Biochemist: The target is an S-protein homolog from Papaver, possibly just one domain of it: MMIVSRKLKCLSLFSSMVVFAVLATECSSQRTVPLGSWDPVHVSVANDISEGVELHIHCRSKEDDLGEHTLTYGNQFDWKFRIDLFVRTLFSCNMSWTDVDGKLVRGGYAMYNAERDWYRCENQCHFSVRKDCVYGYFKAKDAFECVYRFPGKAD

The starting minibinder is: NDENETVDVDELREFMKRPEFKELQKEMIKEFEEIKKKNPNLDEEKVEFAGQFFGQMFLRIFAMFKKGEISLKEAIDALREKAKSAFKMLQ

Computed backbone of the complex, before any changes:
Amino acid sequence: MMIVSRKLKCLSLFSSMVVFAVLATECSSQRTVPLGSWDPVHVSVANDISEGVELHIHCRSKEDDLGEHTLTYGNQFDWKFRIDLFVRTLFSCNMSWTDVDGKLVRGGYAMYNAERDWYRCENQCHFSVRKDCVYGYFKAKDAFECVYRFPGKAD
Amino acid sequence: NDENETVDVDELREFMKRPEFKELQKEMIKEFEEIKKKNPNLDEEKVEFAGQFFGQMFLRIFAMFKKGEISLKEAIDALREKAKSAFKMLQ
């Protein structure tokens, strides 16, 4: 985050994203620009609900079905991908679990959306599923915050 | 090895002079001005992140175009779509 921000701050006189690419090349004075590494995005979803509760999760995008998974307490489901150059990258997950009182809880959340999540987590997009909410990691805060409240759960 | 691949600055500048790119540039400036009007307290850090996102996509799409892997029209269309994504980050 900070290294990327410093490169952008070299362009502090710029008022537009369109101008960024042109002025970045003039700012460097080099004859070539490296592409650099294109690191994969890592998404993780942990079952932090409670002992004895199994989280059922099924994530998919337009191109990839990541399959159904059953996570015991304290375990997680992970995957990696690179953001697509031509189409939007979106993974949606359906989740369900039976609460300790026997009540079924169900929810669906866009677990990864580059337009929302590039700012929030960059390459390290970790989630903690708890009794009330899915908590997402915010890199700048180094903290988890509620991003999706399960239906019927109080604040 | 993608890590060591580079883009020639003069070729990049010539690409940016093309009428098709100039038209895209006008579209992006107009959209950004509209976003600024709707969001007078627009977070500069978000603007930097959206710009970095677009810049990374731009360099890679341009590299594909120079290698002949995509046409000019395909490159401009892809850039337009990534610009839309970058603008959504601001809203």

Structural biologist: All structures and outcomes here come from comparing computed models of the complex, and none is measured.

Biochemist: What do the binder substitutions E74K and F87A do?

Structural biologist: Together they give a predicted gain. Lys74 lies against target Phe86, which Glu74 did not steadily reach, while Ala87 gives up the phenylalanine's contact with target Met17. The binder also repositions, so the cause is uncertain. This variant becomes the baseline, the best design so far, on which the next is built.

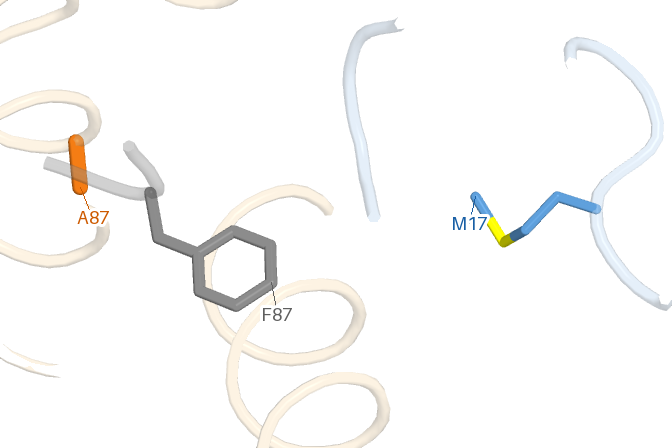
F87A is shown near target Met17, with the old side chain gray, the new one orange and target residues blue. These views use one predicted model apiece and draw its polar contacts as dashes; some don't hold up in repeat predictions, and the text doesn't count them.

Biochemist: What about D2E, Q56R and E81L?

Structural biologist: The set is computed to be favorable, and all three carry forward. Glu2 forms a salt bridge with target Arg82 that the shorter aspartate lacked. Leu81 nestles against target Phe86, Val87 and Arg88, where glutamate only brushed Phe86, so a nonpolar side chain plausibly suits that loop. Arg56 merely grazes target Trp118. The binder moves again, and no substitution can be singled out.

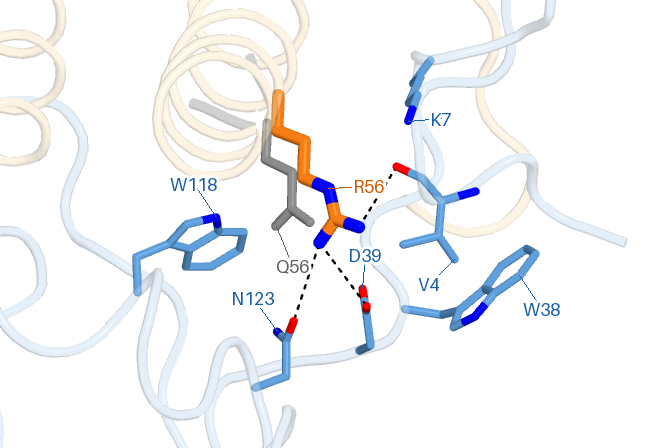
Q56R is shown with target Trp38, Asp39 and Trp118.

Biochemist: And R60S with L81Y?

Structural biologist: That is a large predicted loss, so the baseline stands. Ser60 still touches target Leu85 but lacks the arginine's hydrogen bond to the target's Ile83 backbone. Tyr81 keeps the leucine's partners and adds a hydrogen bond to the target's Arg88 backbone, yet neighboring binder Lys82 loses its bond to the target's Val87 backbone. Shortening one side chain or enlarging the other could unsettle this loop.

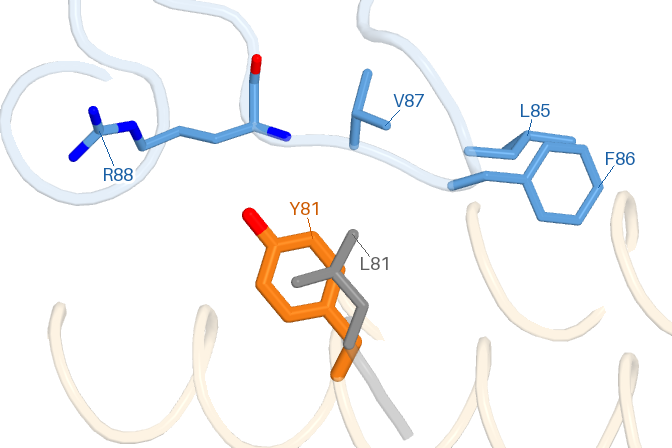
L81Y is shown with target Leu85, Phe86, Val87 and Arg88.

Biochemist: How do E3K, E5R and E45G fare?

Structural biologist: They are predicted to destabilize the complex and are dropped. Lys3 reaches target Ser37, and Arg5 preserves the backbone hydrogen bond with target Leu35. However, Gly45 has little contact with target Tyr119, and binder Glu2 loses its salt bridge. The missing side chain at 45 could be responsible, as could the charge reversals near target Arg82.

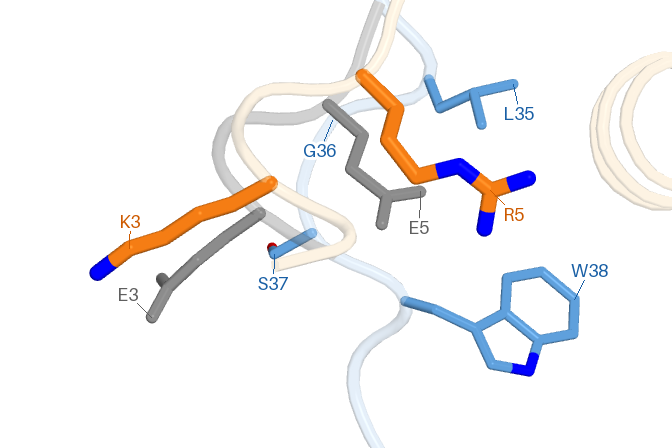
E5R and E3K are shown with target Leu35, Gly36, Ser37 and Trp38.

Biochemist: What happens with E45N and R56T?

Structural biologist: The prediction is essentially unchanged, and neither is kept. Asn45 stays against target Tyr119, while Thr56 trades a glancing contact with target Trp118 for one with Trp38. Binder Glu2 and Asp10 lose their salt bridges, which suggests those are not essential.

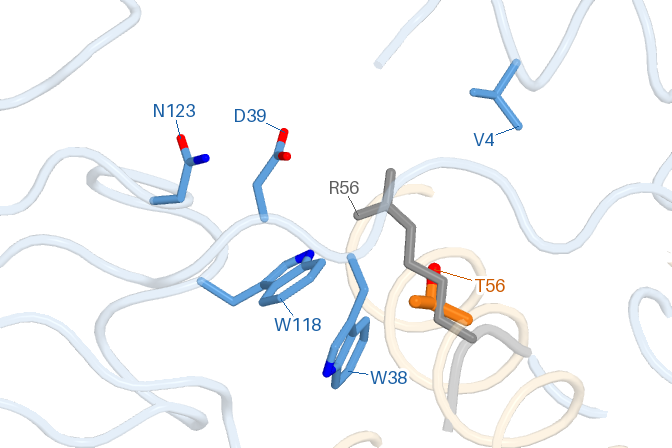
R56T is shown with target Trp38, Asp39 and Trp118.

Biochemist: And I29L with A86F?

Structural biologist: They are computed to be neutral, leaving the baseline in place. Leu29 sits closer against target Ser16 than isoleucine did. Ala86 skimmed target Met17, but the phenylalanine finds no lasting partner, so its bulk adds no interface. Binder Met89 also slips off target Trp118.

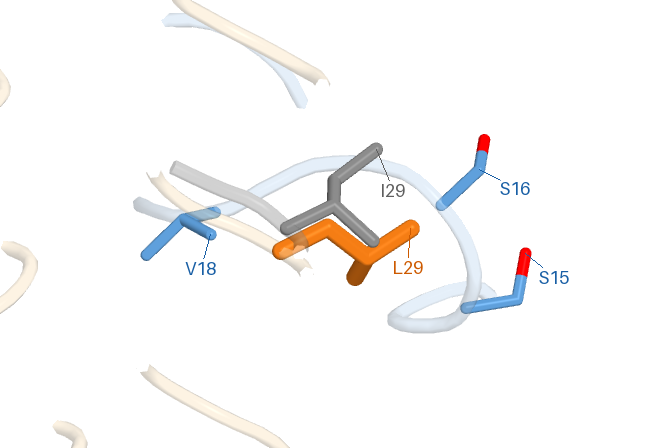
I29L is shown with target Ser15, Ser16 and Val18.

Biochemist: What comes of E48R and Q52S?

Structural biologist: Neither a gain nor a loss is predicted, so both are set aside. Position 48 swaps a faint contact with target Phe20 for one with Phe14, and Ser52 just reaches target Trp118. Such marginal contacts probably contribute little.

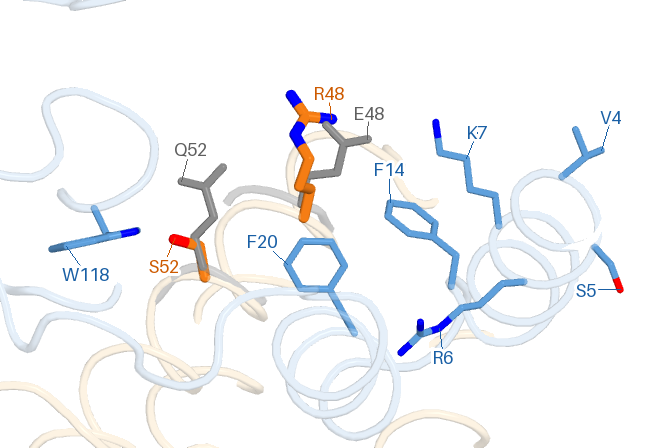
Q52S and E48R are shown with target Phe14, Phe20 and Trp118.

Biochemist: What about E45D and F49H?

Structural biologist: This pair is predicted to stabilize the complex and joins the baseline. Asp45 stays against target Tyr119 and now hydrogen-bonds to it. His49 retains the phenylalanine's contacts with target Tyr119 and Glu122 and its backbone hydrogen bond to target Trp118, while adding a hydrogen bond to Glu122. Histidine offers a flat ring that is also polar, which seems to suit this patch, though either substitution could account for the gain.

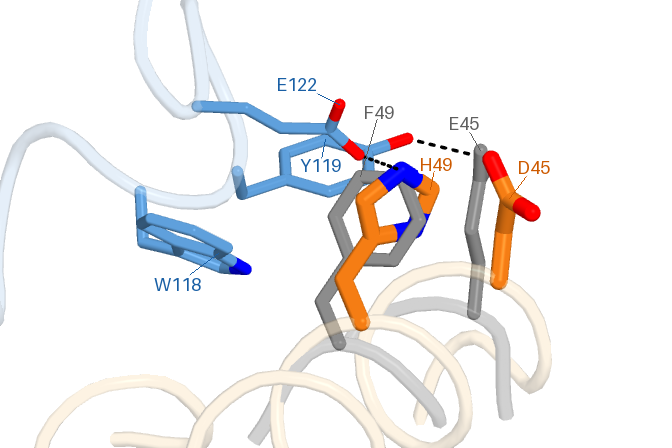
F49H and E45D are shown with target Trp118, Tyr119 and Glu122.

Biochemist: How about V7I and V9I?

Structural biologist: The computed outcome is level with the baseline, and neither is adopted. Ile7 loses contact with target Leu35, while Ile9 adds one with target Val33. Their backbone hydrogen bonds, to target Val33 and Arg31 respectively, persist. That pairing uses main-chain atoms, which may explain why slightly larger side chains are tolerated.

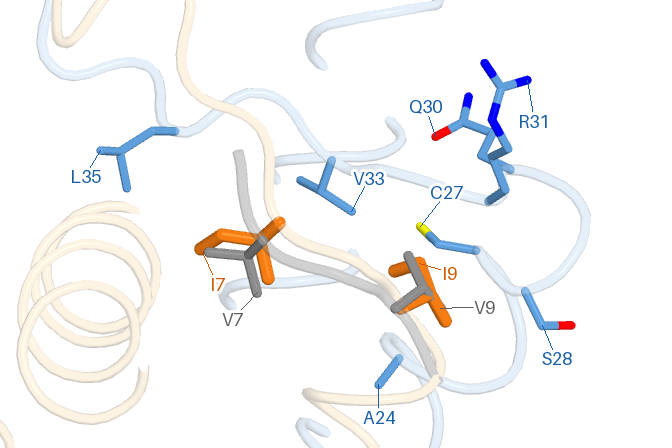
V9I and V7I are shown with target Arg31, Val33 and Leu35.

Biochemist: And V7I with Q52V?

Structural biologist: No real difference is predicted, so the baseline stays. Ile7 again keeps its backbone pairing and leaves target Leu35. Position 52 remains peripheral, brushing target Trp118 instead of Glu122.

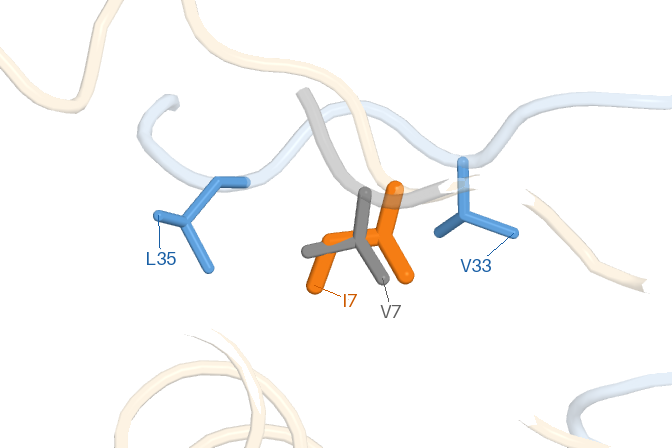
V7I is shown with target Val33 and Leu35.

Biochemist: What do V9I, R13K and Q52V do together?

Structural biologist: They are computed to have no net effect and are not retained. Ile9 keeps its backbone bond to target Arg31 and exchanges target Thr32 for Thr25 and Val33. Lys13 and Val52 have no persistent target contacts, but the residues they replace had only faint ones.

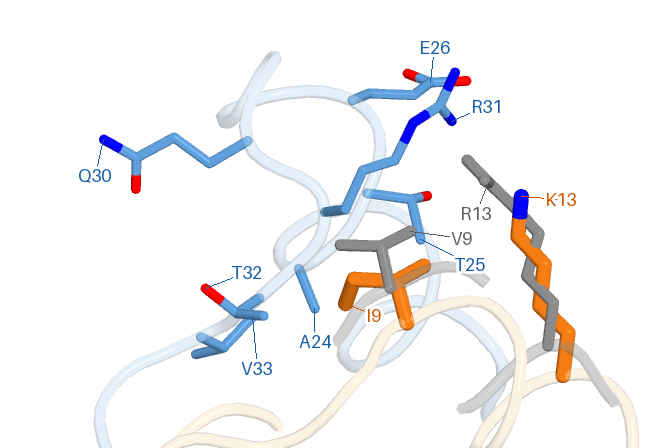
V9I and R13K are shown with target Thr25, Glu26, Arg31, Thr32 and Val33.

Biochemist: What about V7I with Q25E?

Structural biologist: The predicted result matches the baseline, which is kept. Ile7 behaves as before, and Glu25 rests against target Val18 as glutamine did. That contact may depend more on their shared shape than on charge.

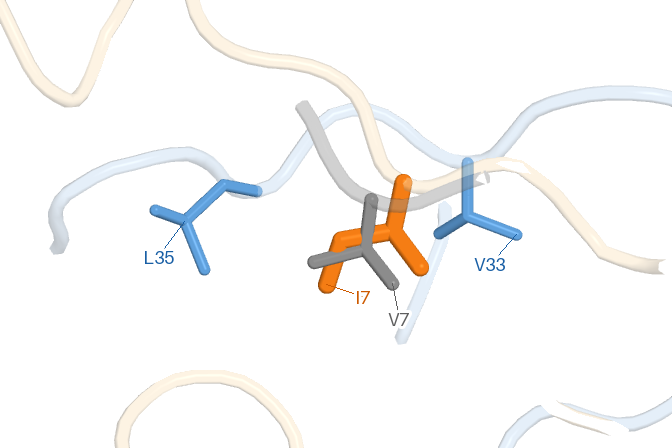
V7I is shown beside target Val33 and Leu35.

Biochemist: And T6L with R13K?

Structural biologist: This variant is predicted to be neutral and is not taken forward. Thr6 touched target Thr32, Val33 and Pro34, whereas Leu6 meets only Pro34. Lys13 now forms a salt bridge with target Glu26. These changes may cancel, or both may matter little.

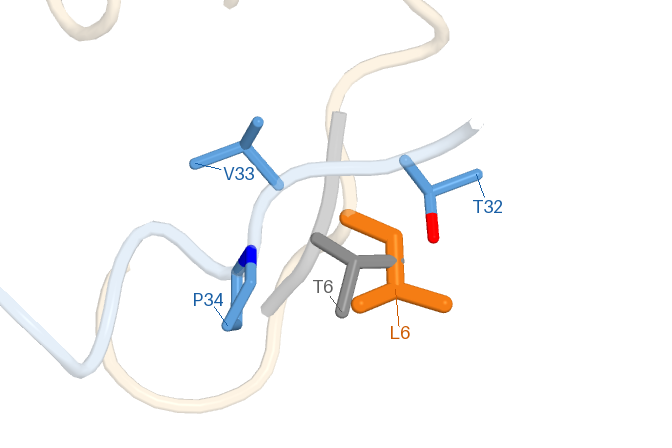
T6L is shown with target Thr32, Val33 and Pro34.

Biochemist: How do V9I and K67R fare?

Structural biologist: The prediction hardly moves, and the baseline holds. Ile9 keeps the valine's contacts and adds target Val33, while neither lysine nor arginine at 67 engages the target. Binder Met16 loses touch with target Val22 at no evident cost.

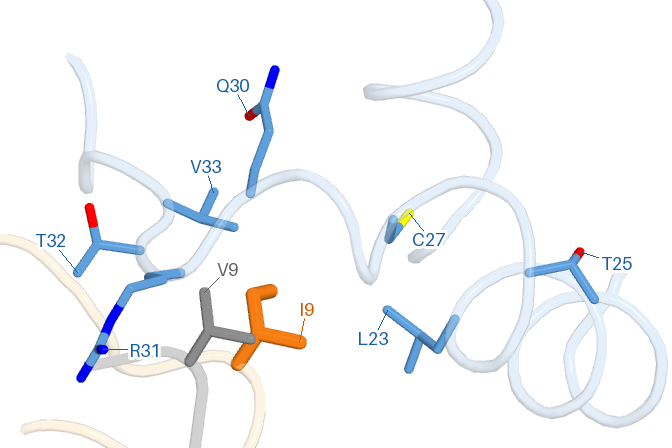
V9I is shown with target Arg31, Thr32 and Val33.

Biochemist: What about V9T and M89Q?

Structural biologist: They are computed to be unfavorable and are discarded. Thr9 adds hydrogen bonds to the target backbone at Gln30 and Arg31 but loses the valine's packing against Arg31 and Thr32. Gln89 keeps target Glu115 but leaves Trp118, and binder Phe53 parts from target Ile83. Both substitutions make a nonpolar side chain polar, and the lost packing may outweigh the new bonds, although their separate effects are unknown.

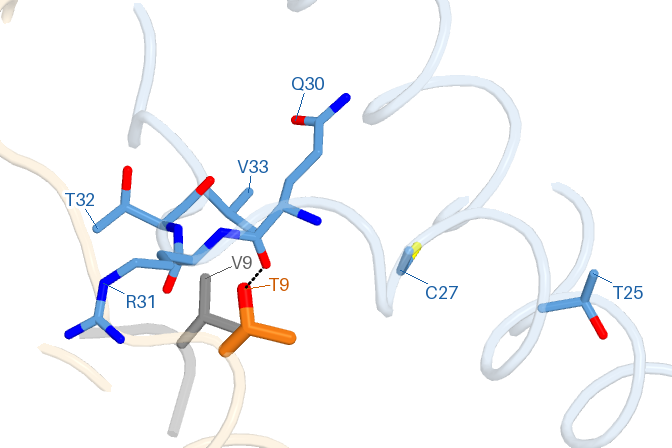
V9T is shown with target Gln30, Arg31 and Thr32.

Biochemist: Which design is best overall?

Structural biologist: The one carrying D2E, E45D, F49H, Q56R, E74K, E81L and F87A. It shows a large predicted gain over the start, and its interface is modelled with confidence. Its sequence is: NEENETVDVDELREFMKRPEFKELQKEMIKEFEEIKKKNPNLDEDKVEHAGQFFGRMFLRIFAMFKKGEISLKKAIDALRLKAKSAAKMLQ

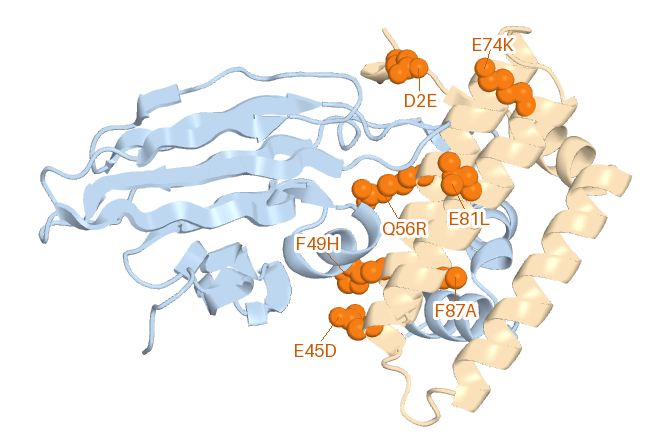
The final complex is shown with the target pale blue, the binder pale orange and side chains that differ from the start as orange spheres.

Biochemist: So what does this target want from a binder?

Structural biologist: The predictions favor nonpolar cover for the target's loop around Phe86, supplied by binder Met64, Ile70, Ala78 and Leu81, with Lys74 alongside. Long, basic Arg60 and Lys82 hydrogen-bond to that loop's backbone, and Arg60 also forms a salt bridge with target Asp39. Binder Phe53, Met57 and Met89 cover the hydrophobic surface of target Trp38, Ile83 and Trp118, though the first two were never varied.

At target Tyr119 and Glu122, the models favor side chains that both pack and hydrogen-bond, such as binder Asp45 and His49. Binder positions 5, 7 and 9 pair with the target backbone at Leu35, Val33 and Arg31, with valine or isoleucine serving equally at 7 and 9.

The combinations to avoid are serine at 60 with tyrosine at 81, basic residues at 3 and 5 with glycine at 45, and polar residues at both 9 and 89. The substitutions tried at peripheral binder positions 13, 48, 52 and 67 bring no predicted benefit. Since substitutions always came in groups, each preference for a single position remains an inference.